Student: A tryptophan on a loop, with acidic residues nearby, stands out in this site on the cell division protein FtsK/SpoIIIE from Actinomycetota. Our sequence may be just one domain of the protein.

Target: MSLLEFWPDYGPGPLLTEDGKPADLQSLGLSGELVEELECWNGQYAEEKIPVDGNGDSAWLGEGRSLLLRTRDALACDVEVVVTEPWWGEDPT

Starting nanobody: QVQLQESGGGLVQPGGSLRLSCAASGSPIELYVMGWYRQPPGKQREWVATITRRGRATYADSVKGRFAISRDNAKNTVYLQMNDLKPEDTAVYYCNAKRLRKDSWGQGTQVTVSS

Computed backbone of the complex, before any changes:
């Protein structure tokens, strides 16, 4: 599992495998606390949180950017997390 | 792997309209950023429009206000509505699907705008 996408959405997440399936967060070596934070934050997802048509939810987006960085720091060096949307604080892949 | 097939091209007079379709198979388009590119005669392929997985559309300046990209994930199809067509829009139009640094391309459909 060398490439994951940061993609919050309805259902399990916010990390997807290359084929678009939810990654098993427990299998990634993340602390239980970080897994719970990721799952709780992702569980708050709703369409209006994302600034597709509007401004989104700036607080929720900010929490997401922080979780992205913390998750990268916690993952093994051979696991890469990419973003495919412009609002996660870096240029999308 | 996703396979793309464009349709809807043809010959049209200036000021006319066409709607291009891009039917996808092998993978659901909801995983992909979808786009349209075109290659005018004797020129390099150029970007026309992109629609993100969540539905945000962006356009090249030359087509802004005249073209509209849309996606129908349930039908696994992407569209390009082209209005107020000009001779400069003459090109082979290609559908593109981008997933995690990888591009997939259709074979193209010819659009010719001529009086």
């Amino acid at each position: 599992m060398s490439l994951l996408e940061f993609w919050p959405d309805y259902g399990p997440g916010p990390l997807l495998t290359e084929d678009g399936k939810p990654a098993d967060l427990q299998s990634l070596g993340l602390s239980g606390e970080l897994v719970e934070e990721l799952e709780c934050w992702n569980g708050q997802y709703a369409e209006e949180k994302i600034p597709v048509d509007g401004n989104g939810d700036s607080a929720w987006l900010g929490e997401g950017r922080s979780l992205l960085l913390r998750t990268r720091d916690a993952l093994a060096c051979d696991v890469e997390v990419v973003v495919t949307e412009p609002w996660w604080g870096e240029d999308p892949t | 792997q996703v396979q793309l097939q464009e349709s809807g091209g043809g010959l049209v007079q200036p000021g006319g309209s066409l709607r291009l379709s891009c039917a996808a198979s092998g993978s659901p388009i909801e995983l992909y950023v979808m786009g349209w590119y075109r290659q005018p005669p004797g020129k390099q392929r150029e970007w026309v429009a992109t629609i993100t997985r969540r539905g945000r559309a962006t356009y090249a300046d030359s087509v802004k206000g005249r073209f509209a990209i849309s996606r129908d994930n349930a039908k696994n199809t992407v569209y390009l509505q082209m209005n107020d067509l000009k001779p400069e829009d003459t090109a082979v139009y290609y559908c593109n699907a981008k997933r995690l640094r990888k591009d997939s391309w259709g074979q193209g459909t010819q659009v010719t705008v001529s009086s």

How do the two meet?

Tutor: All structures and binding effects here come from computation rather than measurement. Numbering runs sequentially along each chain, with no antibody scheme. The nanobody's CDR2 sits against that tryptophan, target W7, while CDR3 lies across the strands carrying target L3, E5 and E80. Each mutant is compared with the parent sequence, meaning the best design so far.

Student: What does R53→Y in CDR2 do?

Tutor: It is predicted to bind far worse. Binder R53 forms a salt bridge with target E5 and rests against W7, whereas the tyrosine mutant has no reliable pose. A broad, rigid ring may not fit where a flexible chain does.

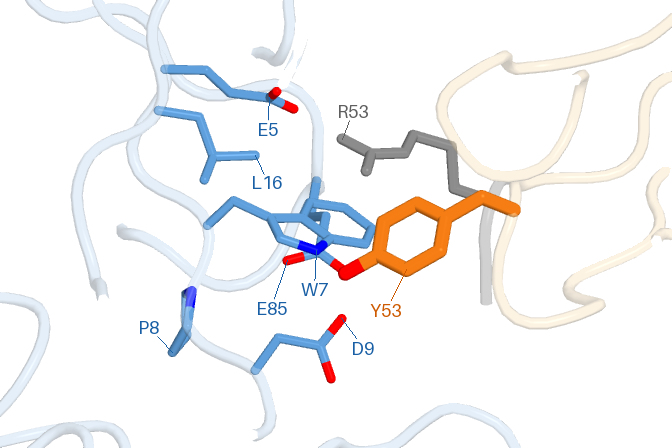
Binder R53→Y overlaid on the parent's pose near target E5 and W7, with the old side chain gray, the new one orange and target residues blue. The close-ups each come from a single predicted structure, whose polar contacts are dashed; the discussion ignores those that don't recur across predictions.

Student: And L100→Q in CDR3?

Tutor: Predicted affinity falls sharply. The leucine nestles against target L3, E5 and E18, and with glutamine no dependable complex emerges. Glutamates have nonpolar stems, so this spot probably suits a hydrocarbon better than a polar amide.

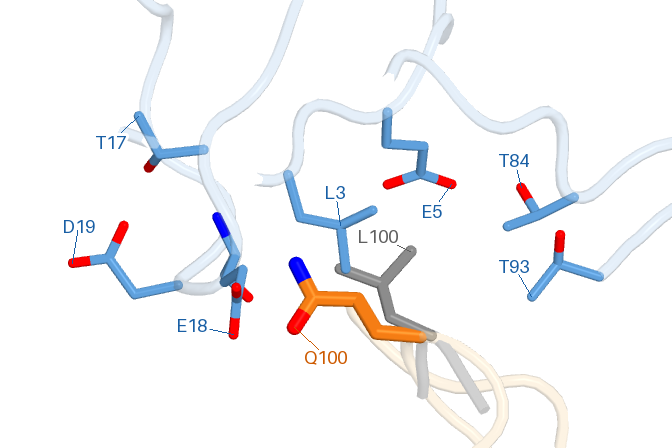
Binder L100→Q overlaid on the parent's pose near target L3, E5 and E18.

Student: How about R56→L in CDR2?

Tutor: That is expected to enhance affinity greatly. The arginine only grazes target V52, P86 and W87, while leucine settles against P86 and W87. Those rings offer nonpolar surface, which a compact hydrophobic side chain can presumably cover without burying a charge. This mutant becomes the parent sequence.

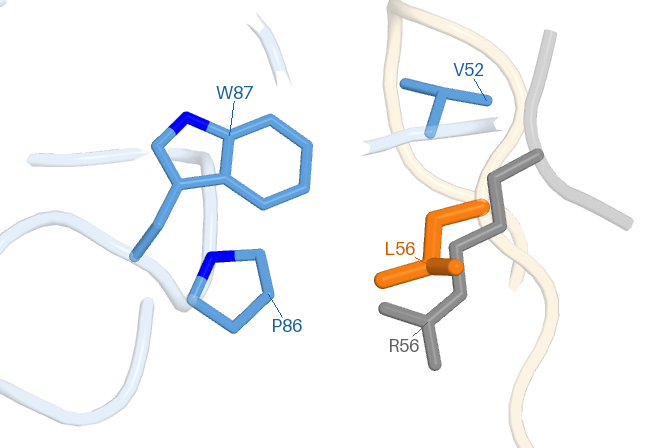
Binder R56→L beside target V52, P86 and W87.

Student: What happens with V33→N in CDR1?

Tutor: The predicted effect is negative. Valine leans on target T84, and asparagine instead hydrogen-bonds to its backbone. Meanwhile, binder L56 loses contact with target P86, and binder L100 with target L3. In this setting the new bond seems not to repay the lost packing, and V33 stays.

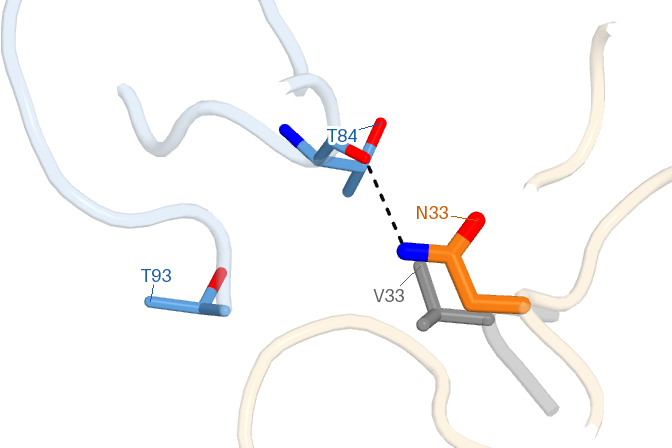
Binder V33→N near target T84 and T93.

Student: And L100→G?

Tutor: Predicted affinity is much lower. In the current parent, the leucine touches target V82 as well as L3, E5 and E18. Glycine has no side chain to fill that space and may loosen the loop, and the pose becomes uncertain.

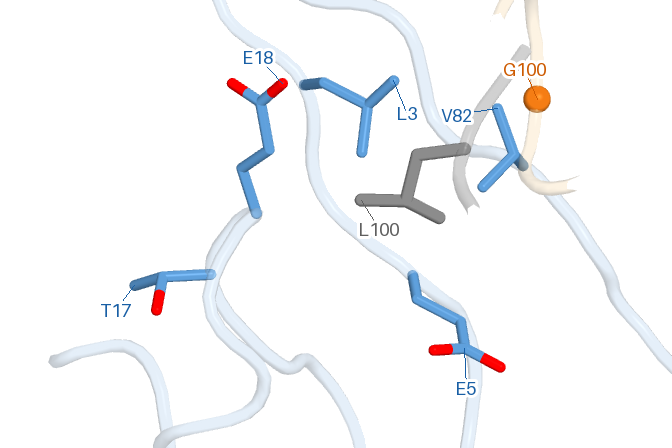
Binder L100→G among target L3, E5, E18 and V82.

Student: What about V33→A together with L100→Q?

Tutor: The pair is predicted to bind far worse. Alanine has no steady hold on target T84, and glutamine keeps only L3 of the leucine's partners. The nanobody shifts, separating binder L56, K98 and R99 from target P86, T93 and the T17 backbone, respectively. Glutamine's earlier result makes it a suspect, but alanine's share is unknown.

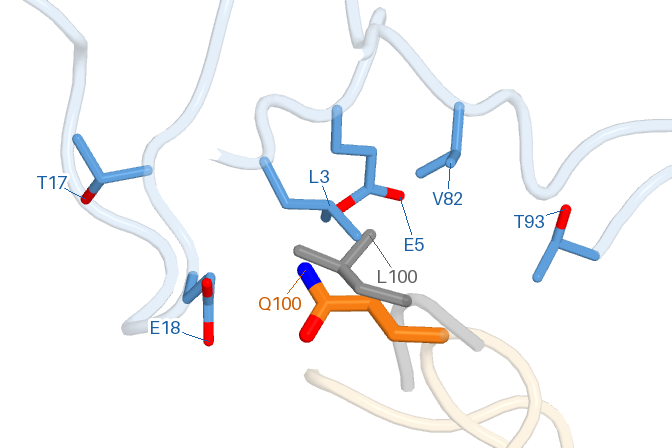
Binder L100→Q near target L3, E5, E18 and V82.

Student: How does R53→Y fare now that the parent carries L56?

Tutor: Again, predicted affinity drops steeply. Arginine lies along target E5 and W7 and pairs with the E5 charge, while tyrosine yields no trustworthy pose. The nearby leucine apparently does nothing to accommodate the ring.

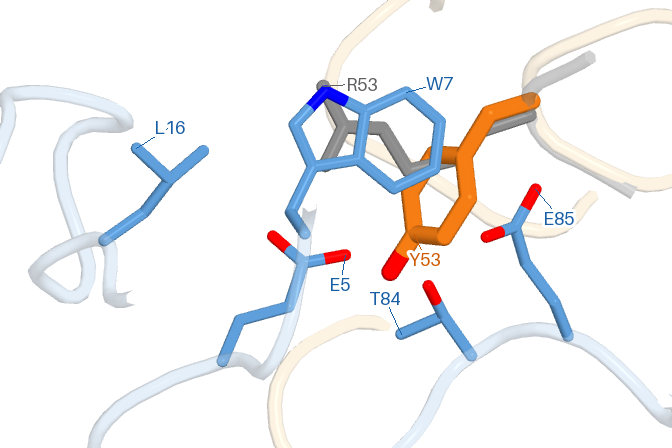
Binder R53→Y overlaid on the parent's pose near target E5, W7 and L16.

Student: And next door, R54→W?

Tutor: The predicted effect is strongly negative. Binder R54 fits against target W7, Y45, I50 and E85, hydrogen-bonds to Y45 and the P8 backbone, and forms a salt bridge with E85. Tryptophan leaves the binding position unresolved. It offers ample surface, but probably cannot replace a charged tip that donates hydrogen bonds in several directions.

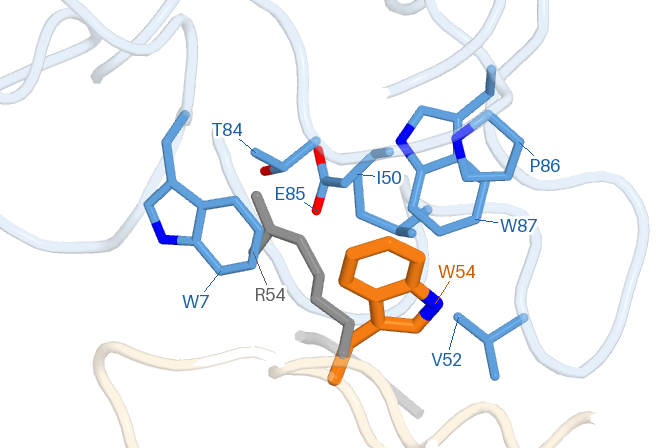
Binder R54→W near target W7, I50 and E85.

Student: What of R54→F with K98→E in CDR3?

Tutor: Together they are expected to reduce affinity greatly, and no convincing pose remains. Phenylalanine cannot make the arginine's polar bonds to target P8, Y45 and E85. Glutamate replaces a lysine resting on target T93 and brings negative charge toward an acidic protein. Either mutation could contribute.

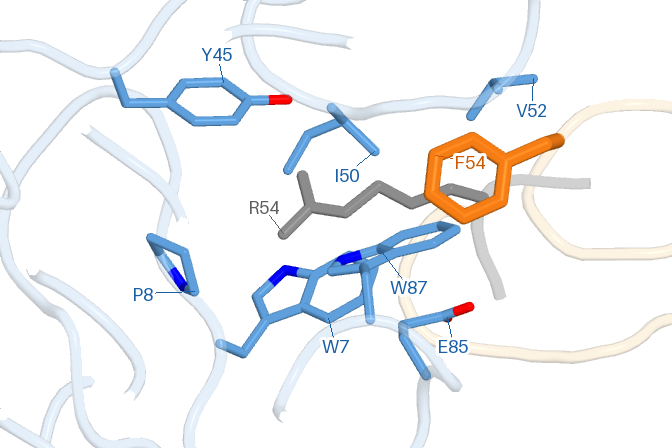
Binder R54→F near target W7, P8, Y45 and E85.

Student: And R53→Y with R101→E in CDR3?

Tutor: This mutant is also predicted to bind much worse, with no settled pose. Binder R101 normally forms a salt bridge with target E80 and touches V82 and T93, so glutamate there could be repelled. But Y53 alone already disrupts the modelled complex, so we cannot tell what the charge reversal costs.

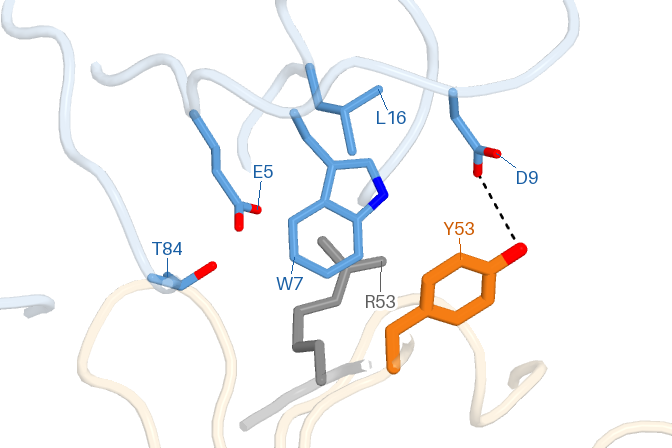
Binder R53→Y near target E5, W7 and D9.

Student: How about L100→F with R101→G?

Tutor: Predicted affinity is far lower. Phenylalanine keeps the leucine's partners and adds target T84, but glycine gives up the E80 salt bridge and the V82 contact, only brushing T93. Binder L56, K98 and R99 also lose their holds on target P86, T93 and the T17 backbone. This pair alone cannot apportion the loss.

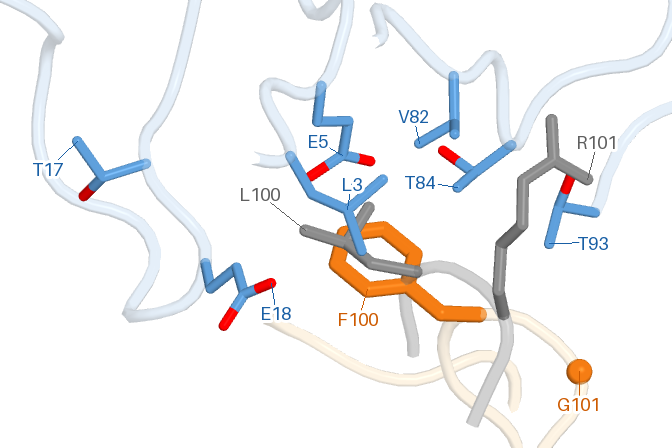
Binder L100→F and R101→G near target L3, E5, V82 and T93.

Student: And R101→Y by itself?

Tutor: It is expected to reduce affinity. Tyrosine lies against target L3, E80, V82 and T93, and hydrogen-bonds to E80. Although it touches more of the target, a neutral hydroxyl seems a poorer partner for that carboxylate than arginine's positive charge.

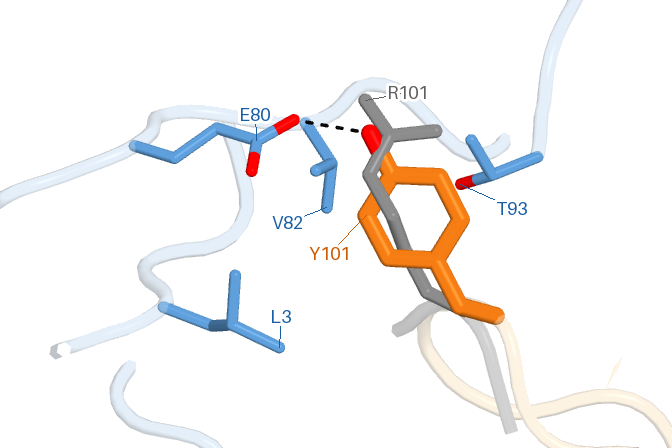
Binder R101→Y beside target L3, E80, V82 and T93.

Student: What does L100→A do?

Tutor: Predicted affinity falls a long way, and the pose is no longer reliable. Alanine is nonpolar, but its methyl group is probably too short to span target L3, E5, E18 and V82 as leucine does.

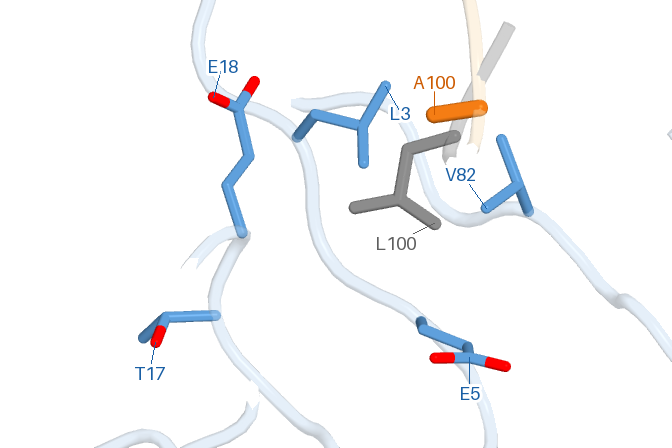
Binder L100→A among target L3, E5, E18 and V82.

Student: And L100→F alone?

Tutor: It is predicted to bind worse, though less drastically. The ring retains the leucine's contacts and adds target L4 and T17, so the contacts alone do not explain the loss. Leucine's shape may simply fit better. The larger drop when R101→G accompanies this mutation suggests that binder R101 matters in its own right.

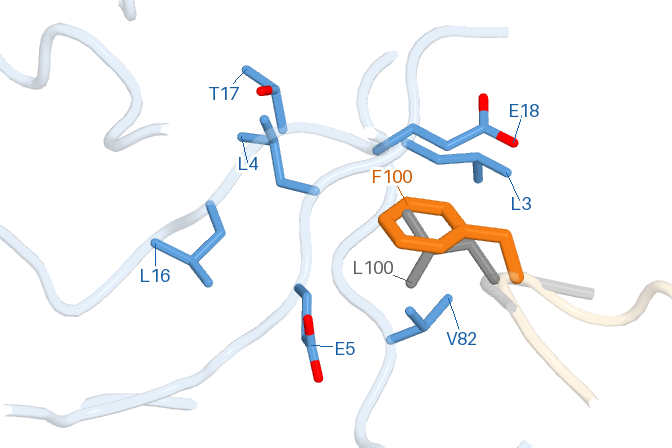
Binder L100→F near target L3, L4, E5, T17, E18 and V82.

Student: What about K98→N?

Tutor: Predicted affinity rises. Lysine rests on target T93, whereas asparagine makes no lasting contact with the target, so the contacts do not account for the gain. This mutant, with L56 and N98, becomes the parent sequence.

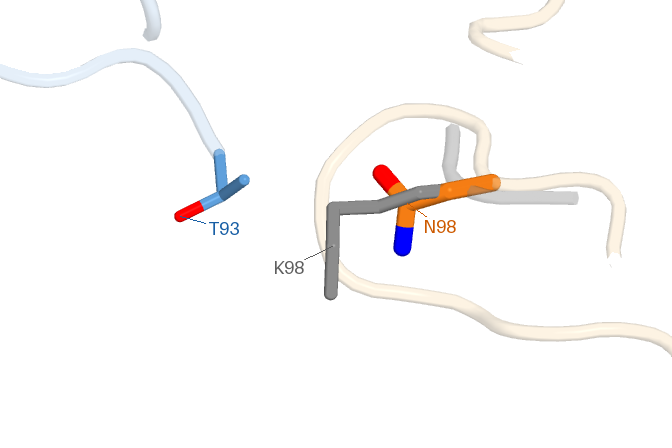
Binder K98→N near target T93.

Student: And V33→N together with R53→G?

Tutor: The predicted effect is positive, and both mutations are kept. Where valine now only skims target T84, asparagine hydrogen-bonds to its backbone. Glycine gives up the E5 salt bridge and hardly reaches W7. Binder L31 gains packing against target W7 and L16, and binder T52 against target P86, while binder R54, L56 and R99 lose packing against target E85, P86 and E18, respectively.

Removing the arginine may make room for this rearrangement, which would fit tyrosine's trouble being one of bulk. Still, V33→N alone lowers predicted affinity in an earlier parent, and R53→G never appears alone, so neither can take the credit.

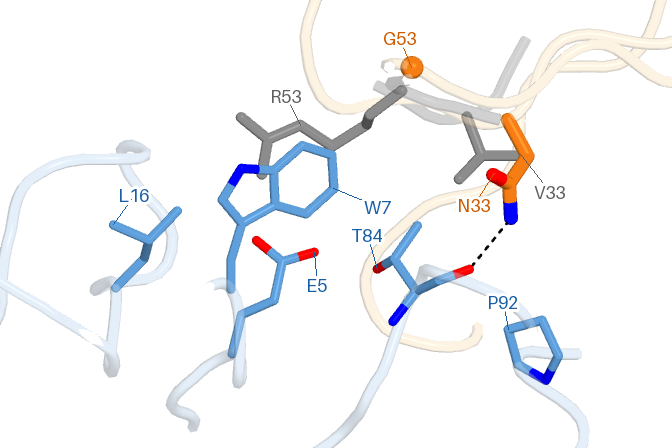
Binder R53→G and V33→N near target E5, W7, L16 and T84.

Student: Which design comes out best overall?

Tutor: That last mutant, carrying V33→N, R53→G, R56→L and K98→N. It is predicted to bind far better than the starting nanobody, and its interface is modelled with confidence.

Final nanobody: QVQLQESGGGLVQPGGSLRLSCAASGSPIELYNMGWYRQPPGKQREWVATITGRGLATYADSVKGRFAISRDNAKNTVYLQMNDLKPEDTAVYYCNANRLRKDSWGQGTQVTVSS

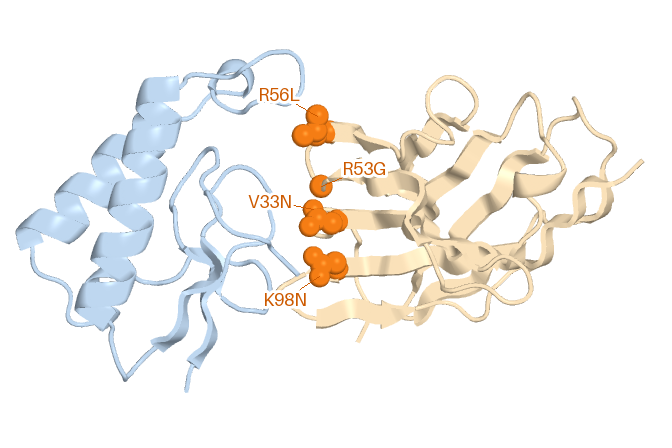
The whole final complex, with the target pale blue, the binder pale orange and the side chains that differ from the start as orange spheres.

Student: So what does this target want from a binder?

Tutor: The predictions favor arginines that meet its acidic residues, alongside well-fitted hydrophobic side chains. In the final model, binder R54 lies against target W7, Y45 and I50, hydrogen-bonds to Y45 and the P8 backbone, and pairs with D9 and E85. Binder R101 pairs with target E80, despite the like charge of target R72 nearby. Binder R99 pairs with target E5 and bonds to the T17 and E18 backbone, though no mutant tests it.

Leucine is favored at binder position 100, against target L3, E5, E18 and V82, and at 56, against target V52 and W87. Binder L31 covers target W7 and L16. Glycine at binder position 53 is favored in combination with asparagine at 33, which bonds to the target's T84 backbone, and asparagine is preferred over lysine at 98 for unclear reasons.

The predictions argue against the aromatic rings tried at binder positions 53, 54 and 101, and against making position 100 smaller, polar or bulkier. They also caution against judging by contacts alone, since a side chain can touch more of this target and still lower predicted affinity.